The target is a bacterial acylphosphatase.

Target sequence: MEARAEIIVNGLVQGVGFRYFVYREAQSLGLNGFVKNLYTGEVLTVVEGDKALIEELIKKIKIGPMHASVKNCFVNWQETKNEFDDFNIR

Starting nanobody, numbered sequentially along the chain: EVQLVESGGGLVQPGGSLTLSCAASGFTFSSNIMAWYRQAPGKKRELVAGIAIGGGIMYMDSVKGRFTISRDNAKNSVYLQMNSLRAEDTAVYYCARVLTLESLLTGAGHWGQGTLVTVSS

Structure prediction before any mutation:
Amino acid sequence: MEARAEIIVNGLVQGVGFRYFVYREAQSLGLNGFVKNLYTGEVLTVVEGDKALIEELIKKIKIGPMHASVKNCFVNWQETKNEFDDFNIR
Amino acid sequence: EVQLVESGGGLVQPGGSLTLSCAASGFTFSSNIMAWYRQAPGKKRELVAGIAIGGGIMYMDSVKGRFTISRDNAKNSVYLQMNSLRAEDTAVYYCARVLTLESLLTGAGHWGQGTLVTVSS
């Protein structure tokens, strides 16, 4: 089932390789979209693909890379827009 | 036309409780992020709580554990239960509808008229 999610994490999530971590996990799962740092300190992931695979990505994001500390993870599910052909760091 | 009508504000003593309500119309309520923001005199507006499609909930740190946001999609309504109120919670509280999580954080959405909450001895 195709879906779209916006995922925001806060905590110690910038400057710790978080965006590259998400990029690698999303590529491994065959998901499309992007990840970026927000100026207020959060990391935003926007992702489209199979809902079950997005759920797996969310589990990975809640863990984060070795030096990250994810305090909260907020997920907003949407209808897919099919607007991405790859997954990028922005 | 998007319409958001807040109610339930008033004067309350520190440690007291209030329930804010917001009635929404003019959009598909169940398909939108709903939020409460507040603005104290002389301060900029700040996010208090947000509730996403699929049940994700975000609170500002100072209200976590004291406030509860909820929604009733059948009644097109969103609520804010406020407990253990403090003087610093005094503000006009606004119900809002936003389209994305980024807009939730920036406050770029549609707003109601607001309801005043005063916490004073």

All structures and outcomes here are computed predictions, and none has been confirmed by experiment.

The variant that changes the binder's alanine 52 to histidine, isoleucine 57 to tryptophan and leucine 101 to tryptophan is predicted to bind less strongly than the starting design. Originally, Ala52 and Leu101 both rest against target Phe74 and Asn76, while Ile57 only brushes Phe74. The variant has no reliable placement on the target. Crowding by the larger rings is plausible, but no single mutation can be blamed.

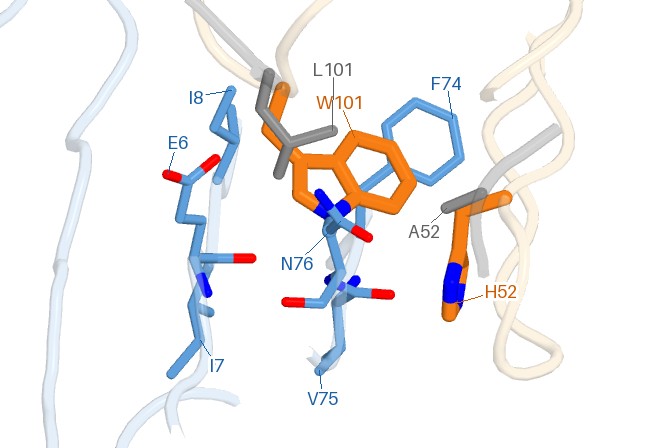
Leucine 101 to tryptophan and alanine 52 to histidine, with old side chains gray, new ones orange, and target residues including Ile8, Phe74 and Asn76 blue. In every panel, a dashed line is a polar contact in that particular model; a bond that most other predictions lack is treated as absent in the text.

Glycine 56 to alanine, compared with the running best (still the starting design), produces about equivalent predicted binding. Ala56 only grazes target Val75. Binder Glu102 gains packing against target Leu44, while binder Ala52 and Leu104 lose theirs against target Phe74. The mutation is set aside.

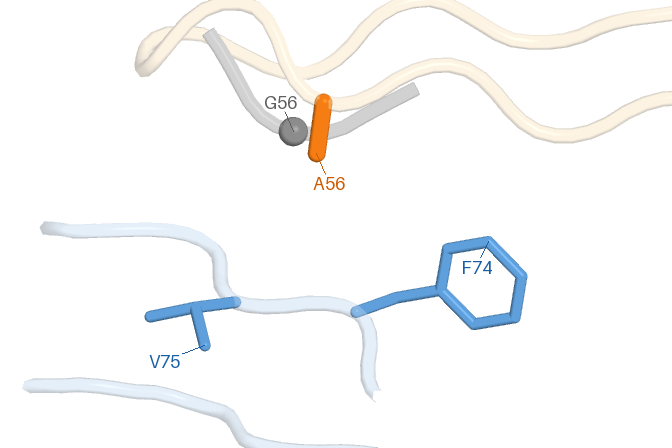
Glycine 56 to alanine, beside target Phe74 and Val75.

Carrying leucine 104 to isoleucine, the binder is expected to bind worse than the running best. Leu104 lies against target Phe74, and with isoleucine the binding geometry becomes uncertain. The two side chains match in size and are both hydrophobic, so the difference probably lies in shape: isoleucine branches closer to the backbone.

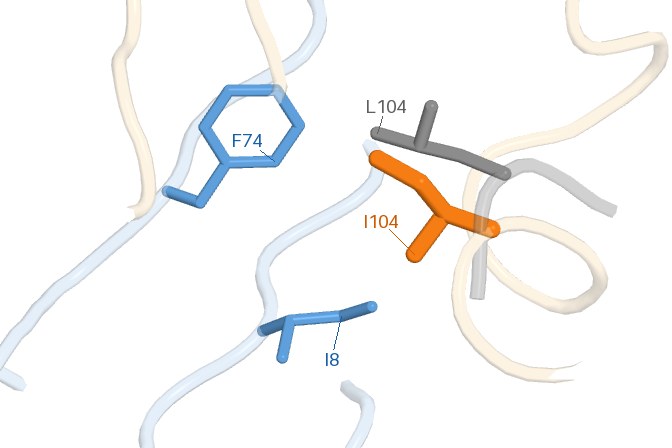
Leucine 104 to isoleucine, with target Ile8 and Phe74.

Glycine 56 to alanine, leucine 99 to arginine and serine 103 to glutamate together make a roughly neutral change in the prediction. Ala56 and Arg99 touch the target only lightly, and Glu103, like the serine, makes no lasting contact. Binder Leu104 loses its packing against target Phe74, and the starting design stays.

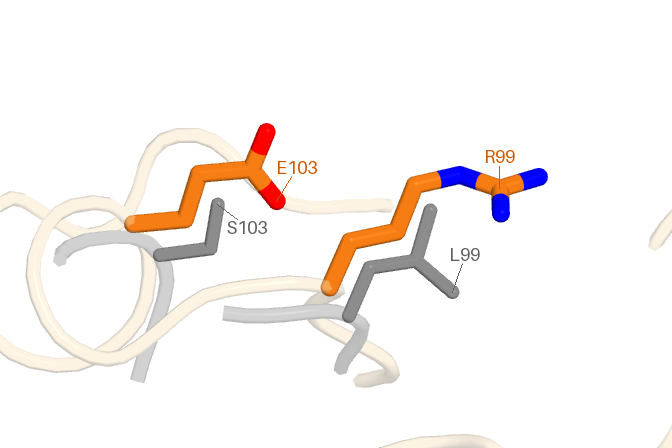
Leucine 99 to arginine and serine 103 to glutamate, with no target residue near enough to show.

The leucine 101 to arginine variant is predicted to bind less strongly. Leu101, in the CDR3 loop, nestles among target Glu6, Ile8, Phe74 and Asn76 and makes a backbone hydrogen bond to Glu6. With arginine, no dependable complex emerges, which suggests that this partly hydrophobic site accommodates a long, charged side chain poorly.

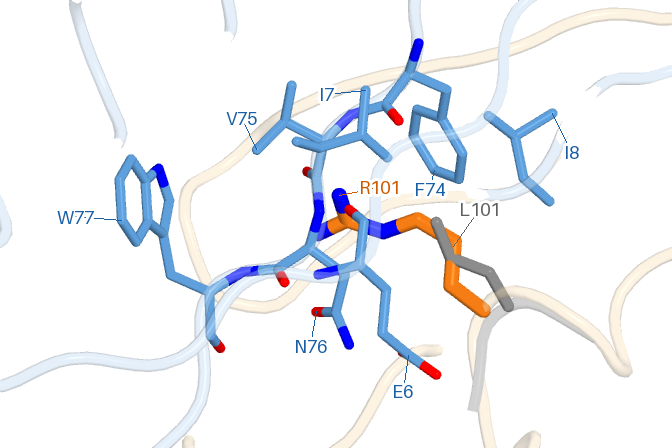
Leucine 101 to arginine, overlaid on the earlier pose near target Glu6, Ile8, Phe74 and Asn76.

Changing glycine 54 to glutamate, threonine 100 to serine and leucine 105 to methionine produces tighter predicted binding, and this variant becomes the running best. Where Leu105 meets only target Ile8, Met105 also reaches Leu38 and Glu42, and binder Leu101 picks up target Ile7. Glu54 and Ser100 merely skim the target. Methionine's longer, flexible chain is a likely contributor, although it is not tested alone.

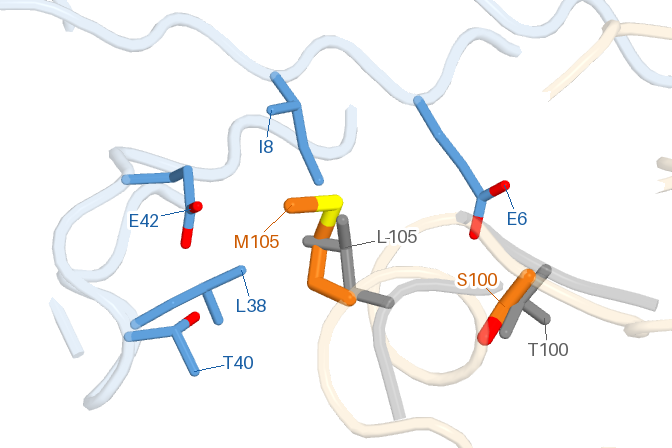
Leucine 105 to methionine and threonine 100 to serine, with target Glu6, Ile8, Leu38 and Glu42.

With methionine 105 to arginine, the binder is expected to bind worse than the running best. Arg105 forms a salt bridge with target Glu42 and a hydrogen bond to the backbone of target Thr40, but gives up Ile8 and Leu38. Binder Ala52 also loses its packing against target Asn76. The new polar interactions, which compete with water, apparently fail to repay the lost hydrophobic contact.

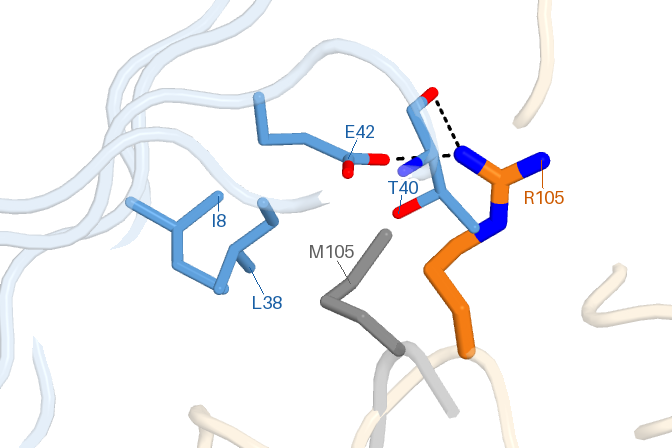
Methionine 105 to arginine, among target Ile8, Leu38, Thr40 and Glu42.

For isoleucine 33 to leucine with isoleucine 53 to leucine, the computed result is about neutral, and neither is kept. In CDR1, residue 33 trades target Asn76 for Phe74, while residue 53 in CDR2 stays in light contact with Asn76. Binder Ala52 stops packing against Asn76, so gains and losses may roughly cancel.

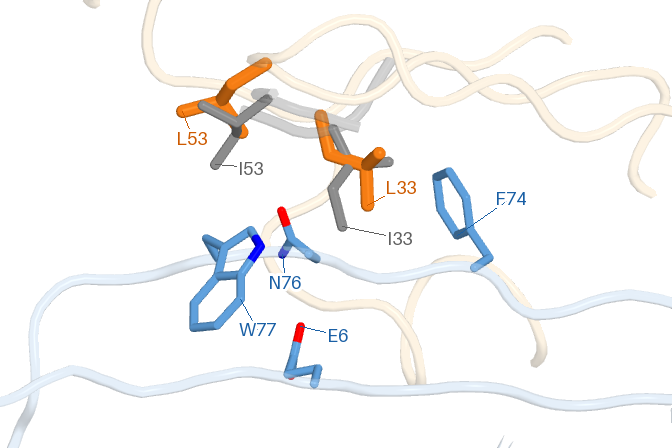
Isoleucines 33 and 53 to leucine, near target Phe74, Asn76 and Trp77.

The variant with isoleucine 57 to leucine and leucine 104 to glutamine is predicted to bind far less strongly. It cannot be placed with confidence. Glutamine puts a polar amide where Leu104 meets the ring of target Phe74, a plausible cause, though the mutation at the more peripheral position 57 may contribute.

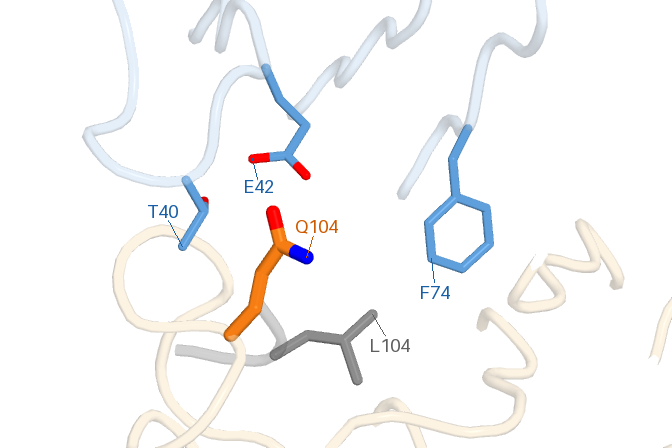
Leucine 104 to glutamine, overlaid on the earlier pose with target Thr40, Glu42 and Phe74.

Isoleucine 51 to methionine, leucine 101 to lysine and glutamate 102 to tryptophan produce much looser predicted binding than the running best. Ile51 hardly meets the target, but Leu101 is central, and Glu102 forms a salt bridge with target Lys36. The new geometry is uncertain, although adding a charge at the hydrophobic site and removing the salt bridge could each be costly.

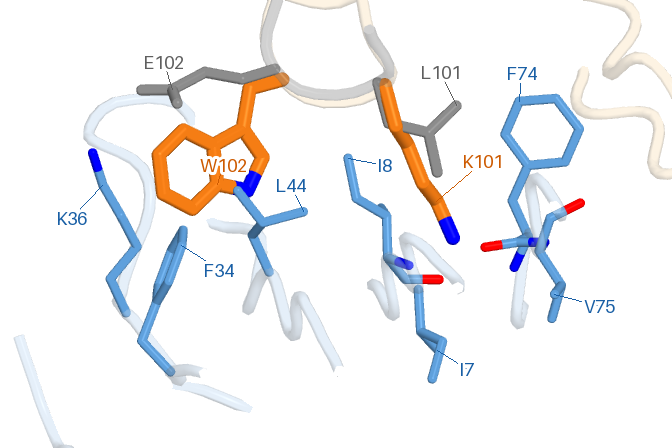
Leucine 101 to lysine and glutamate 102 to tryptophan, overlaid on the earlier pose with target Ile8, Lys36, Leu44 and Phe74.

Carrying glycine 56 to arginine, leucine 99 to tyrosine and glutamate 102 to glutamine, the binder is expected to bind far worse. No trustworthy arrangement is found. Glutamine keeps glutamate's shape but lacks the charge that pairs with target Lys36. That loss may matter, as may the added bulk at the lightly contacting positions 56 and 99.

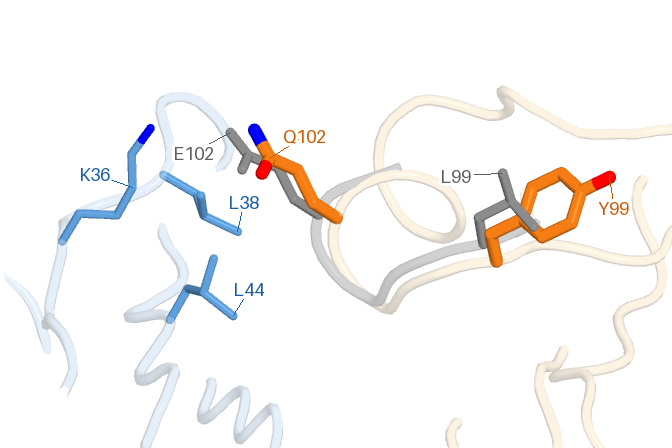
Glutamate 102 to glutamine and leucine 99 to tyrosine, with target Lys36, Leu38 and Leu44.

Leucine 99 to arginine alone is a predicted improvement and is carried forward. Leu99 grazes target Gln78, and Arg99 also brushes target Glu6. Attraction between opposite charges could help, but no salt bridge appears. The same mutation belongs to an earlier neutral combination, so its benefit may depend on context.

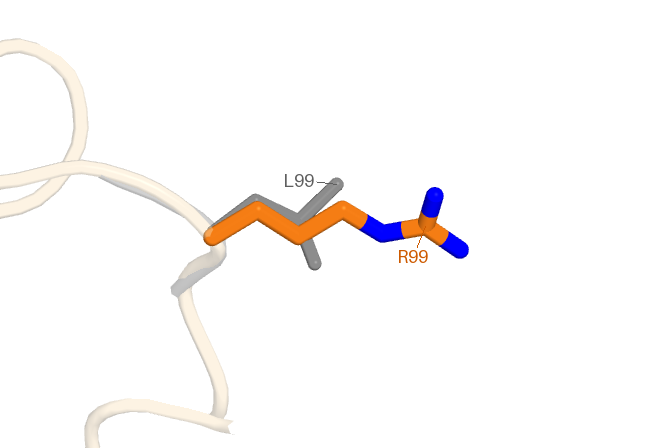
Leucine 99 to arginine, with no target residue close enough to draw.

The isoleucine 57 to threonine variant is predicted to bind more strongly and becomes the running best. Threonine is smaller and more polar, but both side chains only skim target Phe74, so the contacts do not explain the gain.

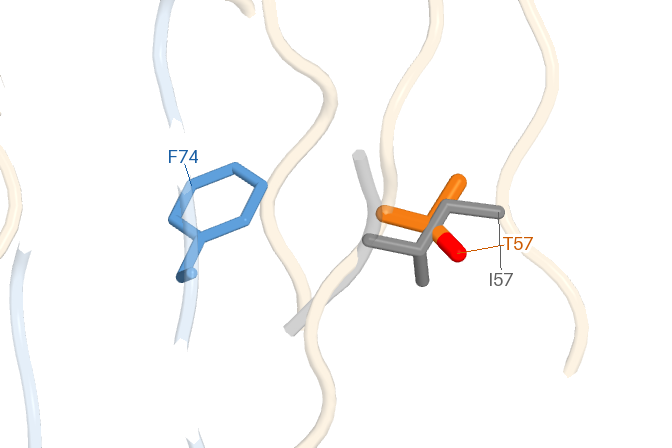
Isoleucine 57 to threonine, beside target Phe74.

Glycine 56 to alanine with alanine 108 to glutamate produces tighter modelled binding, and both are kept. The methyl group of Ala56 now sits against target Phe74, while binder Leu104 loses its packing there. Residue 108 has no persistent target contact before or after. Since Ala56 alone is neutral in the starting design, the credit cannot simply go to it.

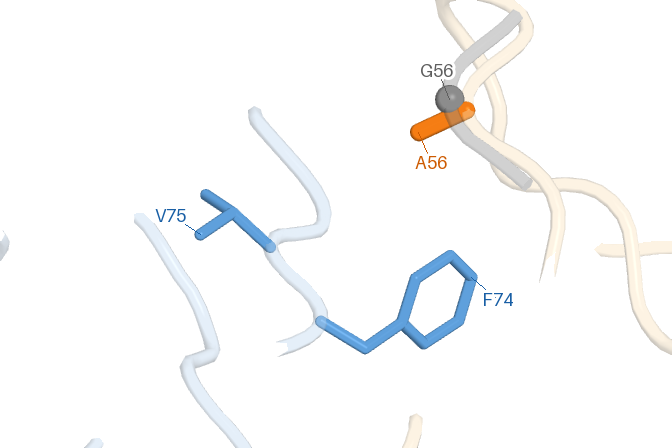
Glycine 56 to alanine, with target Phe74 and Val75.

With isoleucine 53 to leucine, serine 100 to arginine and glutamate 102 to leucine, the binder is expected to bind far worse. In the running best, Ile53 makes a backbone hydrogen bond to target Asn76, Ser100 brushes target Glu6, and Glu102 pairs with target Lys36. The variant's position is unresolved. Leu53 is tolerated in an earlier pairing, which points toward the lost salt bridge or the bulky Arg100.

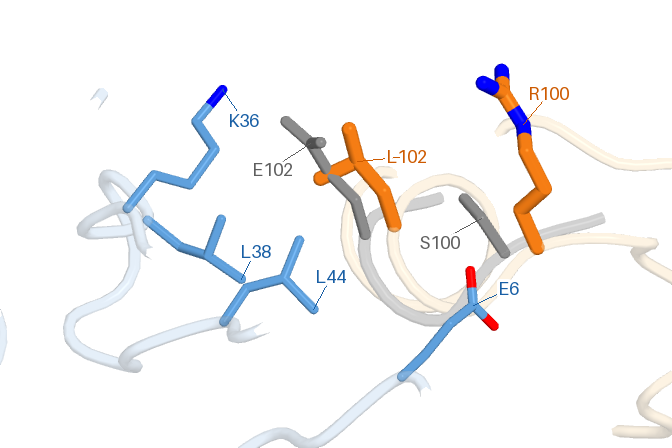
Glutamate 102 to leucine and serine 100 to arginine, with target Glu6, Lys36, Leu38 and Leu44.

For isoleucine 33 to valine with serine 103 to glutamate, the prediction is an improvement, and both join the running best. The smaller Val33 still rests on target Asn76, and Glu103 makes no stable target contact. Binder Leu104 regains target Phe74 as binder Leu101 loses target Ile7. A subtle resettling of CDR3 is possible, but neither mutation is isolated.

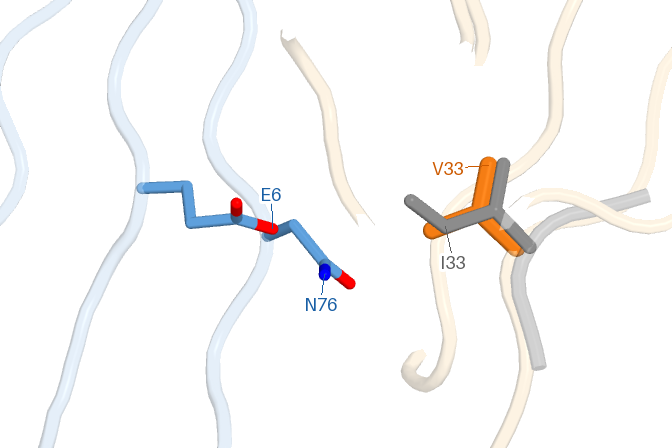
Isoleucine 33 to valine, near target Glu6 and Asn76.

The variant with threonine 57 to tryptophan and serine 100 to histidine is predicted to bind far less strongly. Both new rings make only glancing contact. Meanwhile, binder Ile53 loses its hydrogen bond and packing with target Asn76, and binder Ala56 no longer packs against target Phe74. The added bulk may displace CDR2.

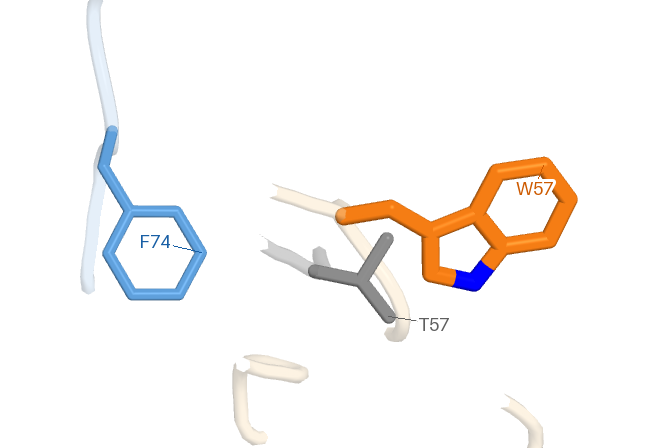
Threonine 57 to tryptophan, beside target Phe74.

The best design overall carries Val33, Glu54, Ala56, Thr57, Arg99, Ser100, Glu103, Met105 and Glu108. It is predicted to bind far better than the starting nanobody, and its interface is modelled with confidence.

Final sequence: EVQLVESGGGLVQPGGSLTLSCAASGFTFSSNVMAWYRQAPGKKRELVAGIAIEGATMYMDSVKGRFTISRDNAKNSVYLQMNSLRAEDTAVYYCARVRSLEELMTGEGHWGQGTLVTVSS

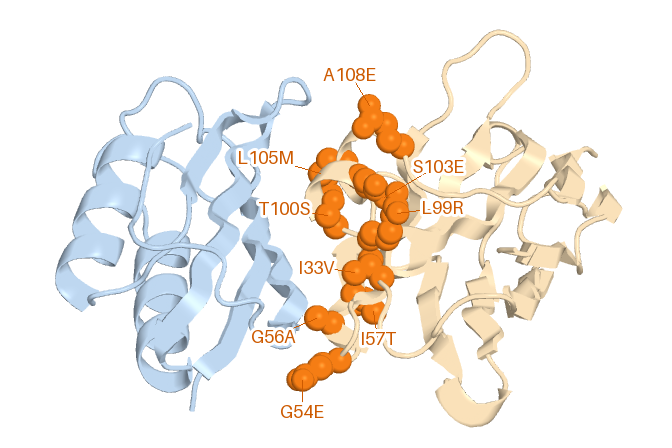
The final complex, with the target pale blue, the binder pale orange and side chains that differ from the start as orange spheres.

The predictions favor a binder that covers the target's strands with nonaromatic hydrophobic side chains. In CDR3, they favor leucine at 101 against target Ile8 and Phe74, leucine at 104 near Phe74, and methionine at 105 spanning target Ile8, Leu38 and Glu42. Binder Val33, Ala52, Ile53, Ala56 and Met58 complete the packing around target Phe74 and Asn76, and binder Thr106 meets target Tyr39.

Polar partners accompany this core. Binder Glu102 and Asp61 pair with target Lys36 and Lys71, respectively, and binder Lys64 hydrogen-bonds to target Asn72. Backbone hydrogen bonds link binder Ile53 to target Asn76 and binder Leu101 to target Glu6. At the rim, the predictions prefer threonine at binder position 57 and arginine at 99.

They disfavor arginine at binder positions 101 and 105, even when the latter gains a salt bridge, and isoleucine at 104. Removing the acid at 102, making 104 polar and placing large rings at 52, 57, 100 or 101 also look unfavorable, although that evidence comes only from combined mutations.